Interviewer: The target is an N-acetylmuramoyl-L-alanine amidase from Prevotella communis, possibly just one domain: MRHIKYIIINDSMPEVSRGKSSNIRIDNLGYHYVINSQGEMLNPIDVSNPANLTLETRNLKPETKHLKPQEVERLNACSIGVKYNGKLSDPRLRPLLLALLNELHQYYPEVTILAKSEYDRYHVRVRKDMNQLRRELSDMI

The starting binder is an antibody Fv: VH: QVQLQESGPGLVKPSETLSLTCAVSGHSISSNQSWGWIRQPPGRGLEWIGSIFNENKQRTNPSLKSRATISVDTSKNQFSLKLNSVTAADTAVYYCARKDPKTLGPSYWGQGTLVTVSS VL: DIQLTQSPSFLSASVGDRVTIICRASQGIYGLLAWYQQKPGKAPKLLIYAAIILQSGVPSRFSGSGSGTEFTLTISSLQPEDFATYYCQQQKSKFWTFGQGTKVEIK

Modelled complex:
């Protein structure tokens, strides 16, 4: 029913952990899939529902990088959201991310896979670590 | 908790269609999960047959894809396997299973049902 | 398309032994490997996924390691309930395959 154009990966870690052992918060809200730091995969939102992503620019002027509310709503309507609570280089967690993305790509072969930080109106941000991830996924086809 | 039960004929004649159904309880089949079929010839290893995601996105083993079809009946909370033009090589225990995105493969299995292809 | 070869195919061991089973893939699989235990007349049971992560409820004597093309399942101290057949499975390709199995028997 939904036409999926994107898989959006949020790999942002909380800047400062509170240092407590309990779950800090449900900052996984709005994501269809979550990979937590313990290596668990969760699926809190059915893919038939829109994502609820919030998009922010990093280190750039807000007036040029923020999407208008209608643009955010359209993005959420055509995206699958993945929250990845680890470093992309983490050898324990990276296989889980690759496996999830590989499976989703098989069901949605025309999607573009982006980090949340790479998505903007001007498409000028490309992360080298995300390029490596995308190359590895391309090898998996 | 999720429970899976295979049903269907235990004996199928060569060249006919093998037809199996998996009844699912404890979980909605239309939820955000993948459902699949695996088989095991007697005394042999496991072979993945195929799976279906979100009721209409399926993948099948390329060695079987022209013969194998997986379908869903959401009103009965069931999914099914049809395997056309069977031969003795299709004799196996057939398992239905739920694929889990966490484990990336089947994590809940039915008990299995033997299907013998014989004239 | 991706072949998985387990070694050994058969293993005879005693309770308390350290048991090691190897799974080799015909190409790199990025750690997308699972291990299953199967007892006679039963469906397989997942032990380890993503090469190294222990499934909930599986005893800590089971561990997985490896990367690239070679992966290992280790049972640190074999127990009577561990005599079974073990299978590896890859999920790199859209067409999943299993290894041929390793039967662990009482010595």

Where is the site?

Designer: It spans a helical face from Pro95 to Tyr107, an acidic patch beside Met140, and a strand and loop from Gly39 to Val47. All structures and binding outcomes here are computed, not measured. Binder residues carry VH or VL, the rest are the target's, and numbering is sequential along each chain.

Interviewer: With the starting design as the baseline, label this VH mutant gain, loss or neutral: aspartate in place of Asn32, isoleucine in place of Lys57, threonine in place of Gln58 and phenylalanine in place of Arg59.

Designer: A predicted loss. VH Asp32 trades hydrogen bonds to Asn43 and Ile45 for Tyr33 and Val47, and sits near the likewise negative Asp46. VH Ile57 loses Tyr108, and VH Phe59 cannot keep arginine's hydrogen bond to Gln106.

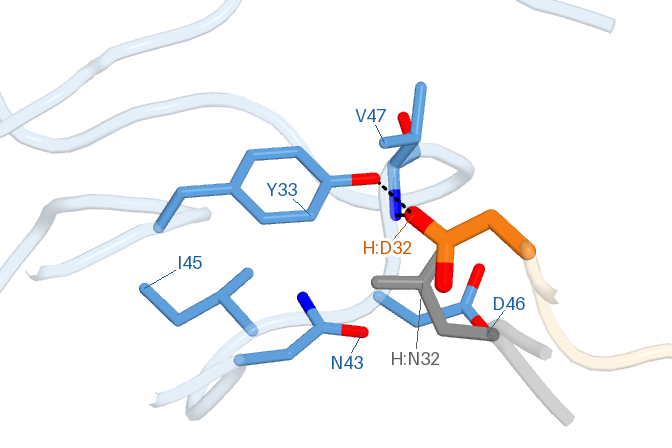
Aspartate (orange) in place of VH Asn32 (gray), with target Tyr33, Asn43, Asp46 and Val47 (blue). Throughout, dashed lines are the polar contacts of just the one model drawn; the text counts only contacts that most of the models share.

Interviewer: Would just aspartate in place of VH Asn32 and phenylalanine in place of VH Arg59 bind better or worse?

Designer: Worse, by prediction. The aspartate again approaches Asp46, the Gln106 hydrogen bond goes, and VH-distant contacts suffer too: VL Lys92 loses its Asp139 salt bridge. Neither edit can be blamed alone.

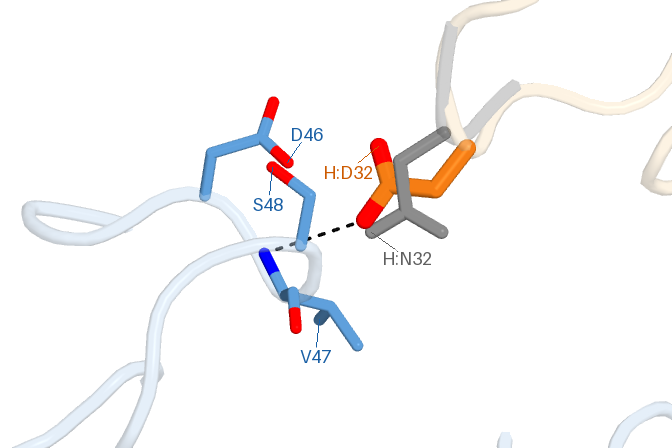
Aspartate in place of VH Asn32, superimposed near target Asp46 and Val47.

Interviewer: Will arginine in place of VH Asn32, methionine in place of VH Ser34 and tyrosines in place of VL Ile52 and VL Lys92 engage the target more strongly?

Designer: No, far less strongly, as modelled. No reliable pose emerges, so contacts cannot explain it, though tyrosine lacks the charge that pairs with Asp139.

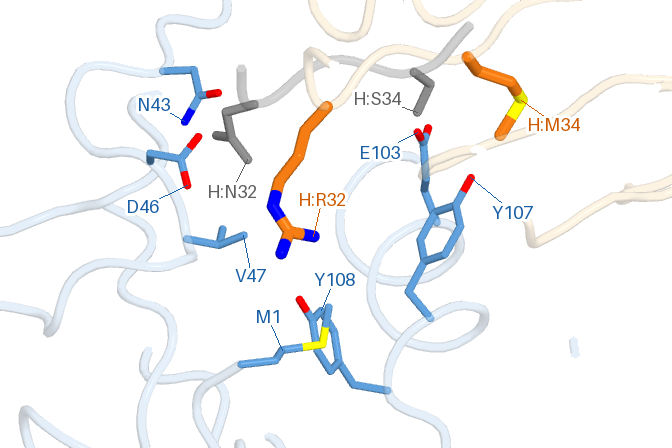
Arginine and methionine in place of VH Asn32 and VH Ser34, with target Asp46, Glu103 and Tyr107.

Interviewer: Gain, loss or no change from these VH edits: aspartate in place of Asn32, threonine in place of Ser34, isoleucine in place of Lys57 and phenylalanine in place of Arg59?

Designer: A large predicted loss. VH Thr34 adds hydrogen bonds to Glu103 and Tyr107, but VL loses its bonds to the Gly39 backbone and, through VL Lys92, to Asp139. Local gains apparently need not offset losses elsewhere.

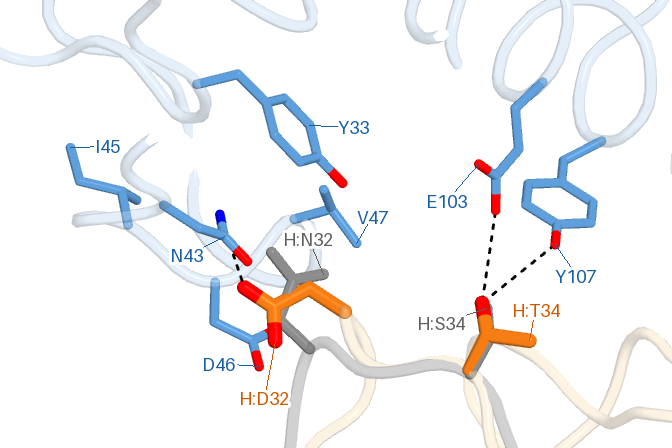
Aspartate and threonine in place of VH Asn32 and VH Ser34, with target Asp46, Glu103 and Tyr107.

Interviewer: Does aspartate in place of VH Asn32, with asparagine in place of VH Glu55, damage the interface?

Designer: No, it is predicted to benefit binding, and becomes the baseline. VH Asp32 now only grazes Tyr107, which VH Asn54 contacts instead of VH Lys57. VH position 55 has no steady contact before or after, so the gain has no clear explanation.

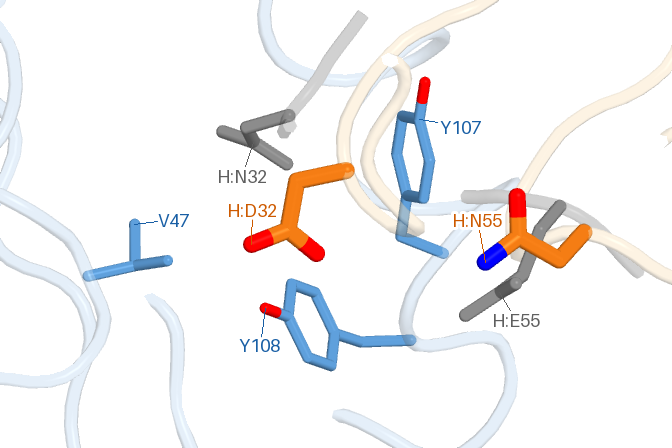
Aspartate and asparagine in place of VH Asn32 and VH Glu55, superimposed near target Val47 and Tyr107.

Interviewer: Is valine in place of both VH Lys102 and VL Ile52 favourable or unfavourable?

Designer: Strongly unfavourable, by prediction. VH Val102 rests against Met41, which lysine only brushes, while the shorter VL Val52 nearly loses Arg92. These small shifts hardly explain the drop.

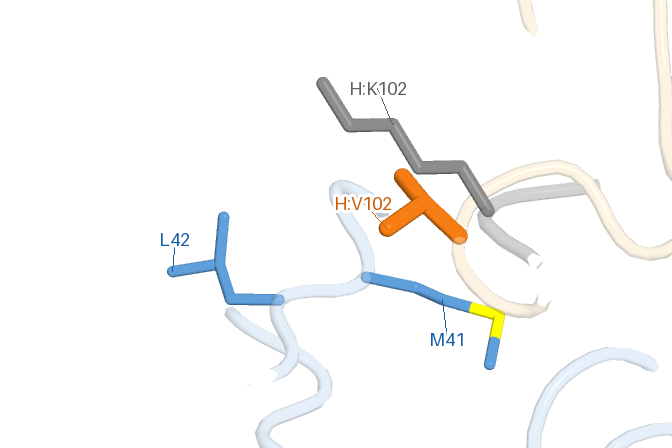
Valine in place of VH Lys102, with target Met41 and Leu42.

Interviewer: How would you label arginine in place of VH Lys102 with leucine in place of VL Ile53?

Designer: A predicted gain, and both edits join the baseline. The long arginine reaches Glu40, where positive charge may suit. Leucine keeps the hydrophobic contact with Leu96, and VL Ala50 picks up Pro95.

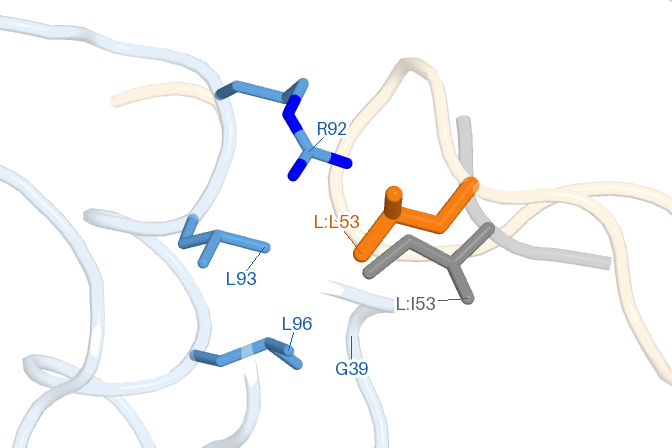
Leucine in place of VL Ile53, with target Arg92 and Leu96.

Interviewer: Better or worse with leucine in place of VH Phe53 and isoleucine in place of VH Arg59?

Designer: Neither; predicted binding is similar, so the baseline stays. Both positions give up packing against Gln106, perhaps offset by a new hydrogen bond from VH Asn54 to Tyr107.

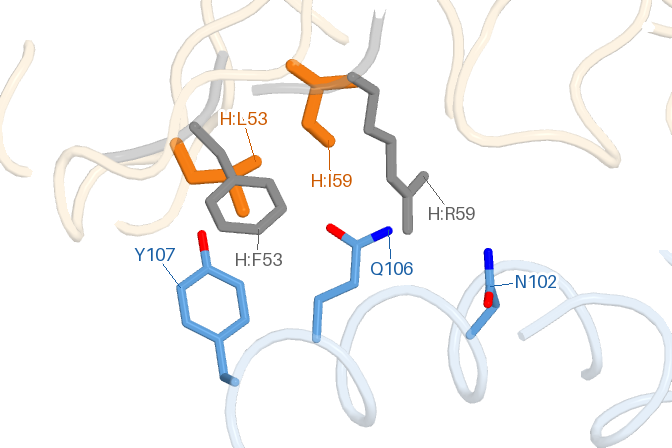
Leucine and isoleucine in place of VH Phe53 and VH Arg59, with target Gln106 and Tyr107.

Interviewer: Will asparagine in place of VH Lys99 and histidine in place of VL Tyr30 strengthen binding?

Designer: No, it is computed to be far weaker. The pose is uncertain, but the edits remove Glu103's salt-bridge partner and the tyrosine that hydrogen-bonds Asp139. Either could matter.

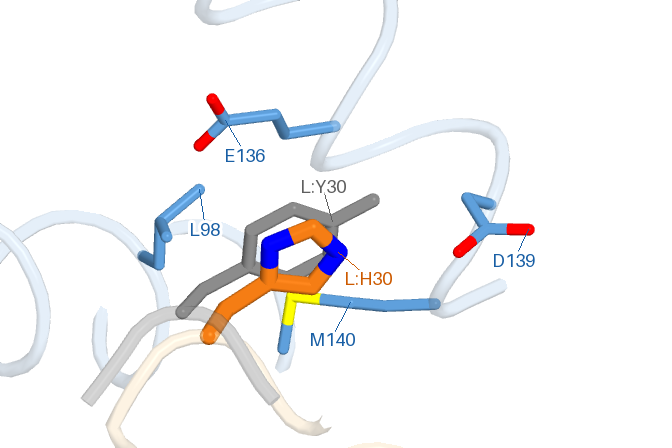
Histidine in place of VL Tyr30, with target Glu136, Asp139 and Met140.

Interviewer: Gain, loss or no change when VH has glycine in place of Ser31, tyrosine in place of Phe53, phenylalanine in place of Arg59 and glutamine in place of Gly105?

Designer: A predicted gain, and all four enter the baseline. The pose shifts: VH Tyr53 lies against Tyr107 and hydrogen-bonds Tyr108, while VH Phe59 covers Gln106 and Tyr107. This aromatic cluster plausibly helps, as the other edits make little contact. VH Asp32 returns beside Asp46, so neither that closeness nor its pairing with VH Phe59 rules out a gain.

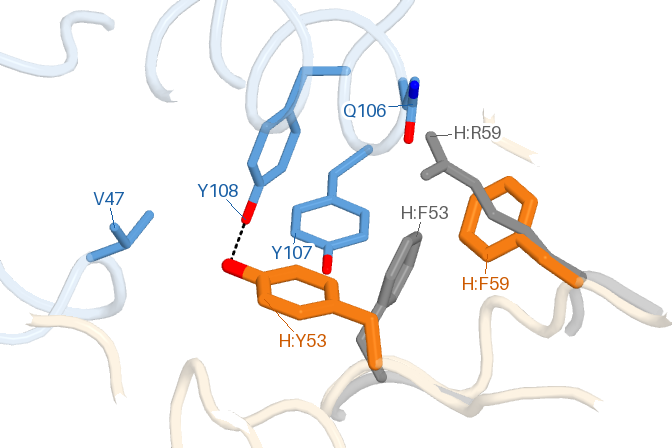
Tyrosine and phenylalanine in place of VH Phe53 and VH Arg59, superimposed near target Gln106, Tyr107 and Tyr108.

Interviewer: Does histidine in place of VH Asp32, with serine in place of VL Lys92, harm the interface?

Designer: No, binding is expected to hold; the baseline stays. In a shifted pose, histidine leaves Asp46 for Tyr107 and Tyr108, possibly compensating for the Asp139 salt bridge that serine cannot make.

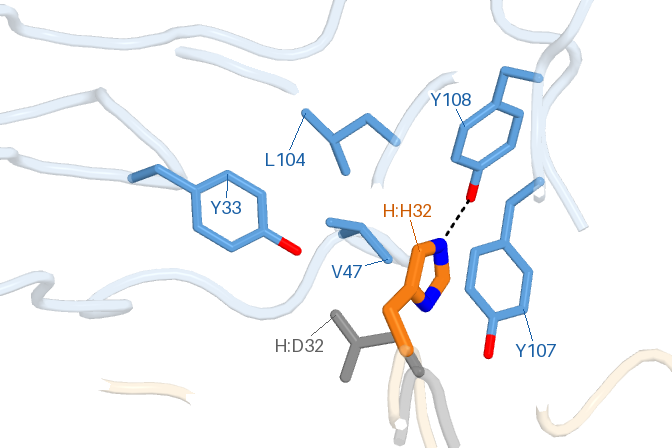
Histidine in place of VH Asp32, superimposed near target Val47, Tyr107 and Tyr108.

Interviewer: Take glutamate in place of VH Asn56, isoleucines in place of VH Gln58 and VH Pro101, and tyrosine in place of VL Phe95. Favourable or unfavourable?

Designer: Neither; the mutant is modelled as neutral and is not kept. VH Ile101 adds Tyr33 to proline's Asn43 contact. The others stay off the target.

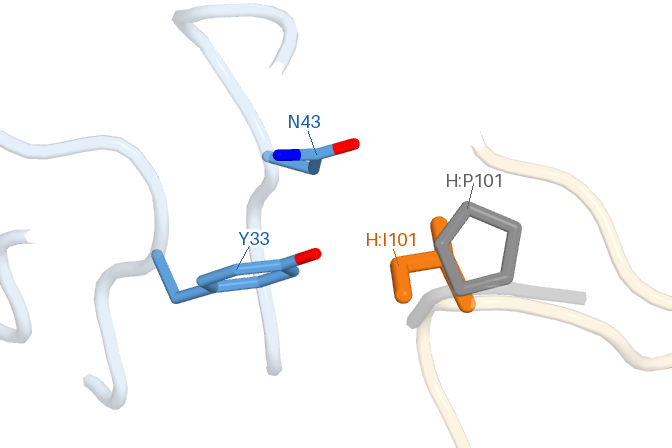
Isoleucine in place of VH Pro101, with target Tyr33 and Asn43.

Interviewer: Label tryptophan in place of both VL Tyr30 and VL Ala50.

Designer: A large predicted loss. VL Trp30 still meets Met140 but loses the Asp139 hydrogen bond. The bulky VL Trp50 reaches Met41 and Ala99, perhaps displacing its neighbours, since VL Tyr49 leaves Leu96 and VL Ile52 leaves Arg92.

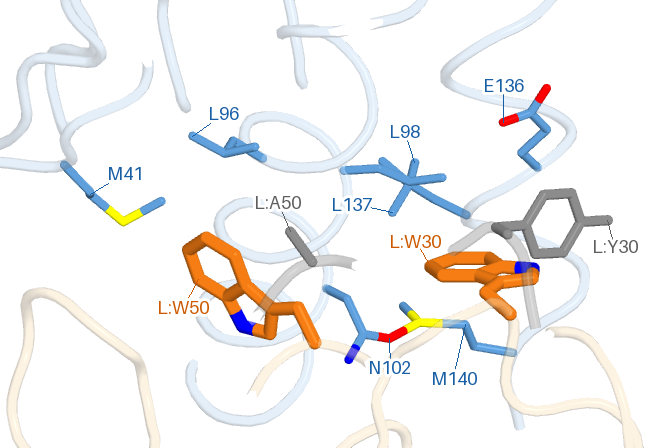
Tryptophans in place of VL Tyr30 and VL Ala50, with target Met41, Leu96 and Met140.

Interviewer: Would arginine in place of VH Tyr53 and valine in place of VH Pro101 bind better or worse?

Designer: About the same, by prediction, so neither is kept. Arginine exchanges Tyr108 for a Glu103 salt bridge and a Tyr33 hydrogen bond. Valine also reaches Tyr33, while VH Asp32 loses contacts at Asp46 and Val47.

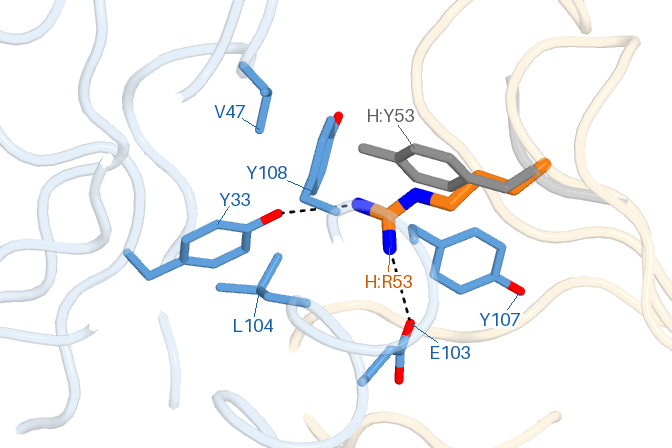
Arginine in place of VH Tyr53, with target Tyr33, Glu103 and Tyr108.

Interviewer: Will isoleucine in place of VH Pro101 and asparagine in place of VL Gln55 tighten binding?

Designer: No, predicted strength is similar, and the baseline stands. Isoleucine again adds Tyr33 while VH Arg102 loses Met41, possibly an even trade. The asparagine makes no lasting contact.

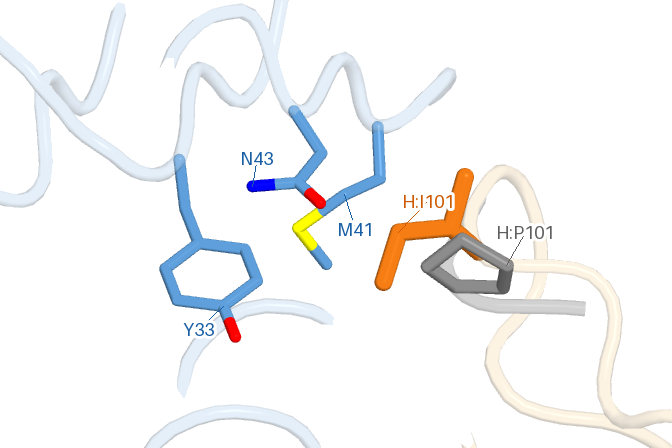
Isoleucine in place of VH Pro101, with target Tyr33, Met41 and Asn43.

Interviewer: Gain, loss or no change from leucine in place of VH Asn55 and isoleucine in place of VH Lys57?

Designer: No predicted change, so neither carries forward. Leucine finds no partner, and isoleucine meets Tyr107 as lysine does, suggesting that contact needs no charge.

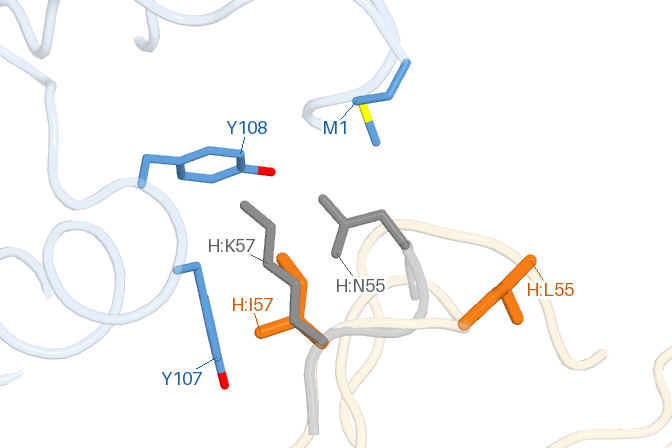
Leucine and isoleucine in place of VH Asn55 and VH Lys57, with target Tyr107 and Tyr108.

Interviewer: Does histidine in place of VH Ser34, with alanine in place of VH Leu104, damage the interface?

Designer: No, modelled binding holds, and the baseline stays. Alanine surrenders most of leucine's packing around Met41 and Ala99. The pose shifts, however, and VH His34 and VH Tyr53 hydrogen-bond Glu103, which may compensate.

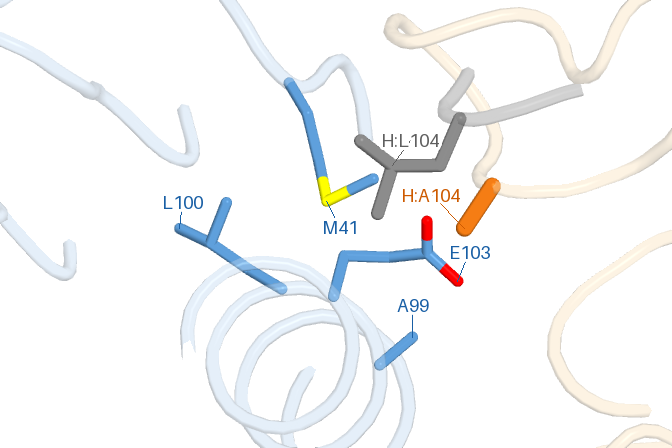
Alanine in place of VH Leu104, with target Met41, Ala99, Leu100 and Glu103.

Interviewer: Which design is best overall?

Designer: The one carrying Gly31, Asp32, Tyr53, Asn55, Phe59, Arg102 and Gln105 in VH, and Leu53 in VL. Its interface is confidently modelled, and it is predicted to bind far better than the start: VH: QVQLQESGPGLVKPSETLSLTCAVSGHSISGDQSWGWIRQPPGRGLEWIGSIYNNNKQFTNPSLKSRATISVDTSKNQFSLKLNSVTAADTAVYYCARKDPRTLQPSYWGQGTLVTVSS VL: DIQLTQSPSFLSASVGDRVTIICRASQGIYGLLAWYQQKPGKAPKLLIYAAILLQSGVPSRFSGSGSGTEFTLTISSLQPEDFATYYCQQQKSKFWTFGQGTKVEIK

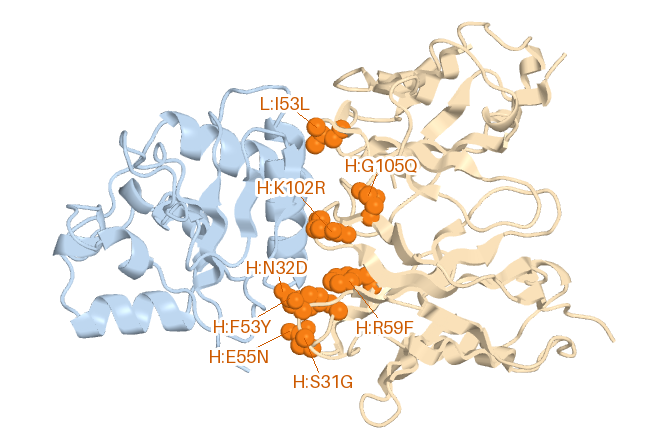
The final complex, with the target pale blue, the binder pale orange and changed side chains as orange spheres.

Interviewer: What does this target want from a binder?

Designer: The predictions favour aromatic rings at VH 53 and 59 against the Gln106 to Tyr108 stretch, arginine at VH 102 near Glu40 and Met41, and leucine at VL 53 on Leu96. They favour keeping VH Lys99 paired with Glu103, VL Tyr30 bonded to Asp139, VL Ile52 against Arg92, and a small residue at VL 50.

Mutants replacing any of those last four are predicted to bind far worse, so avoid such edits, including tryptophans at VL 30 and 50. VH 57 and 101 look more forgiving, and VH Asp32 seems to depend on its surroundings. Since every mutant combines edits, these single-position preferences remain inferences.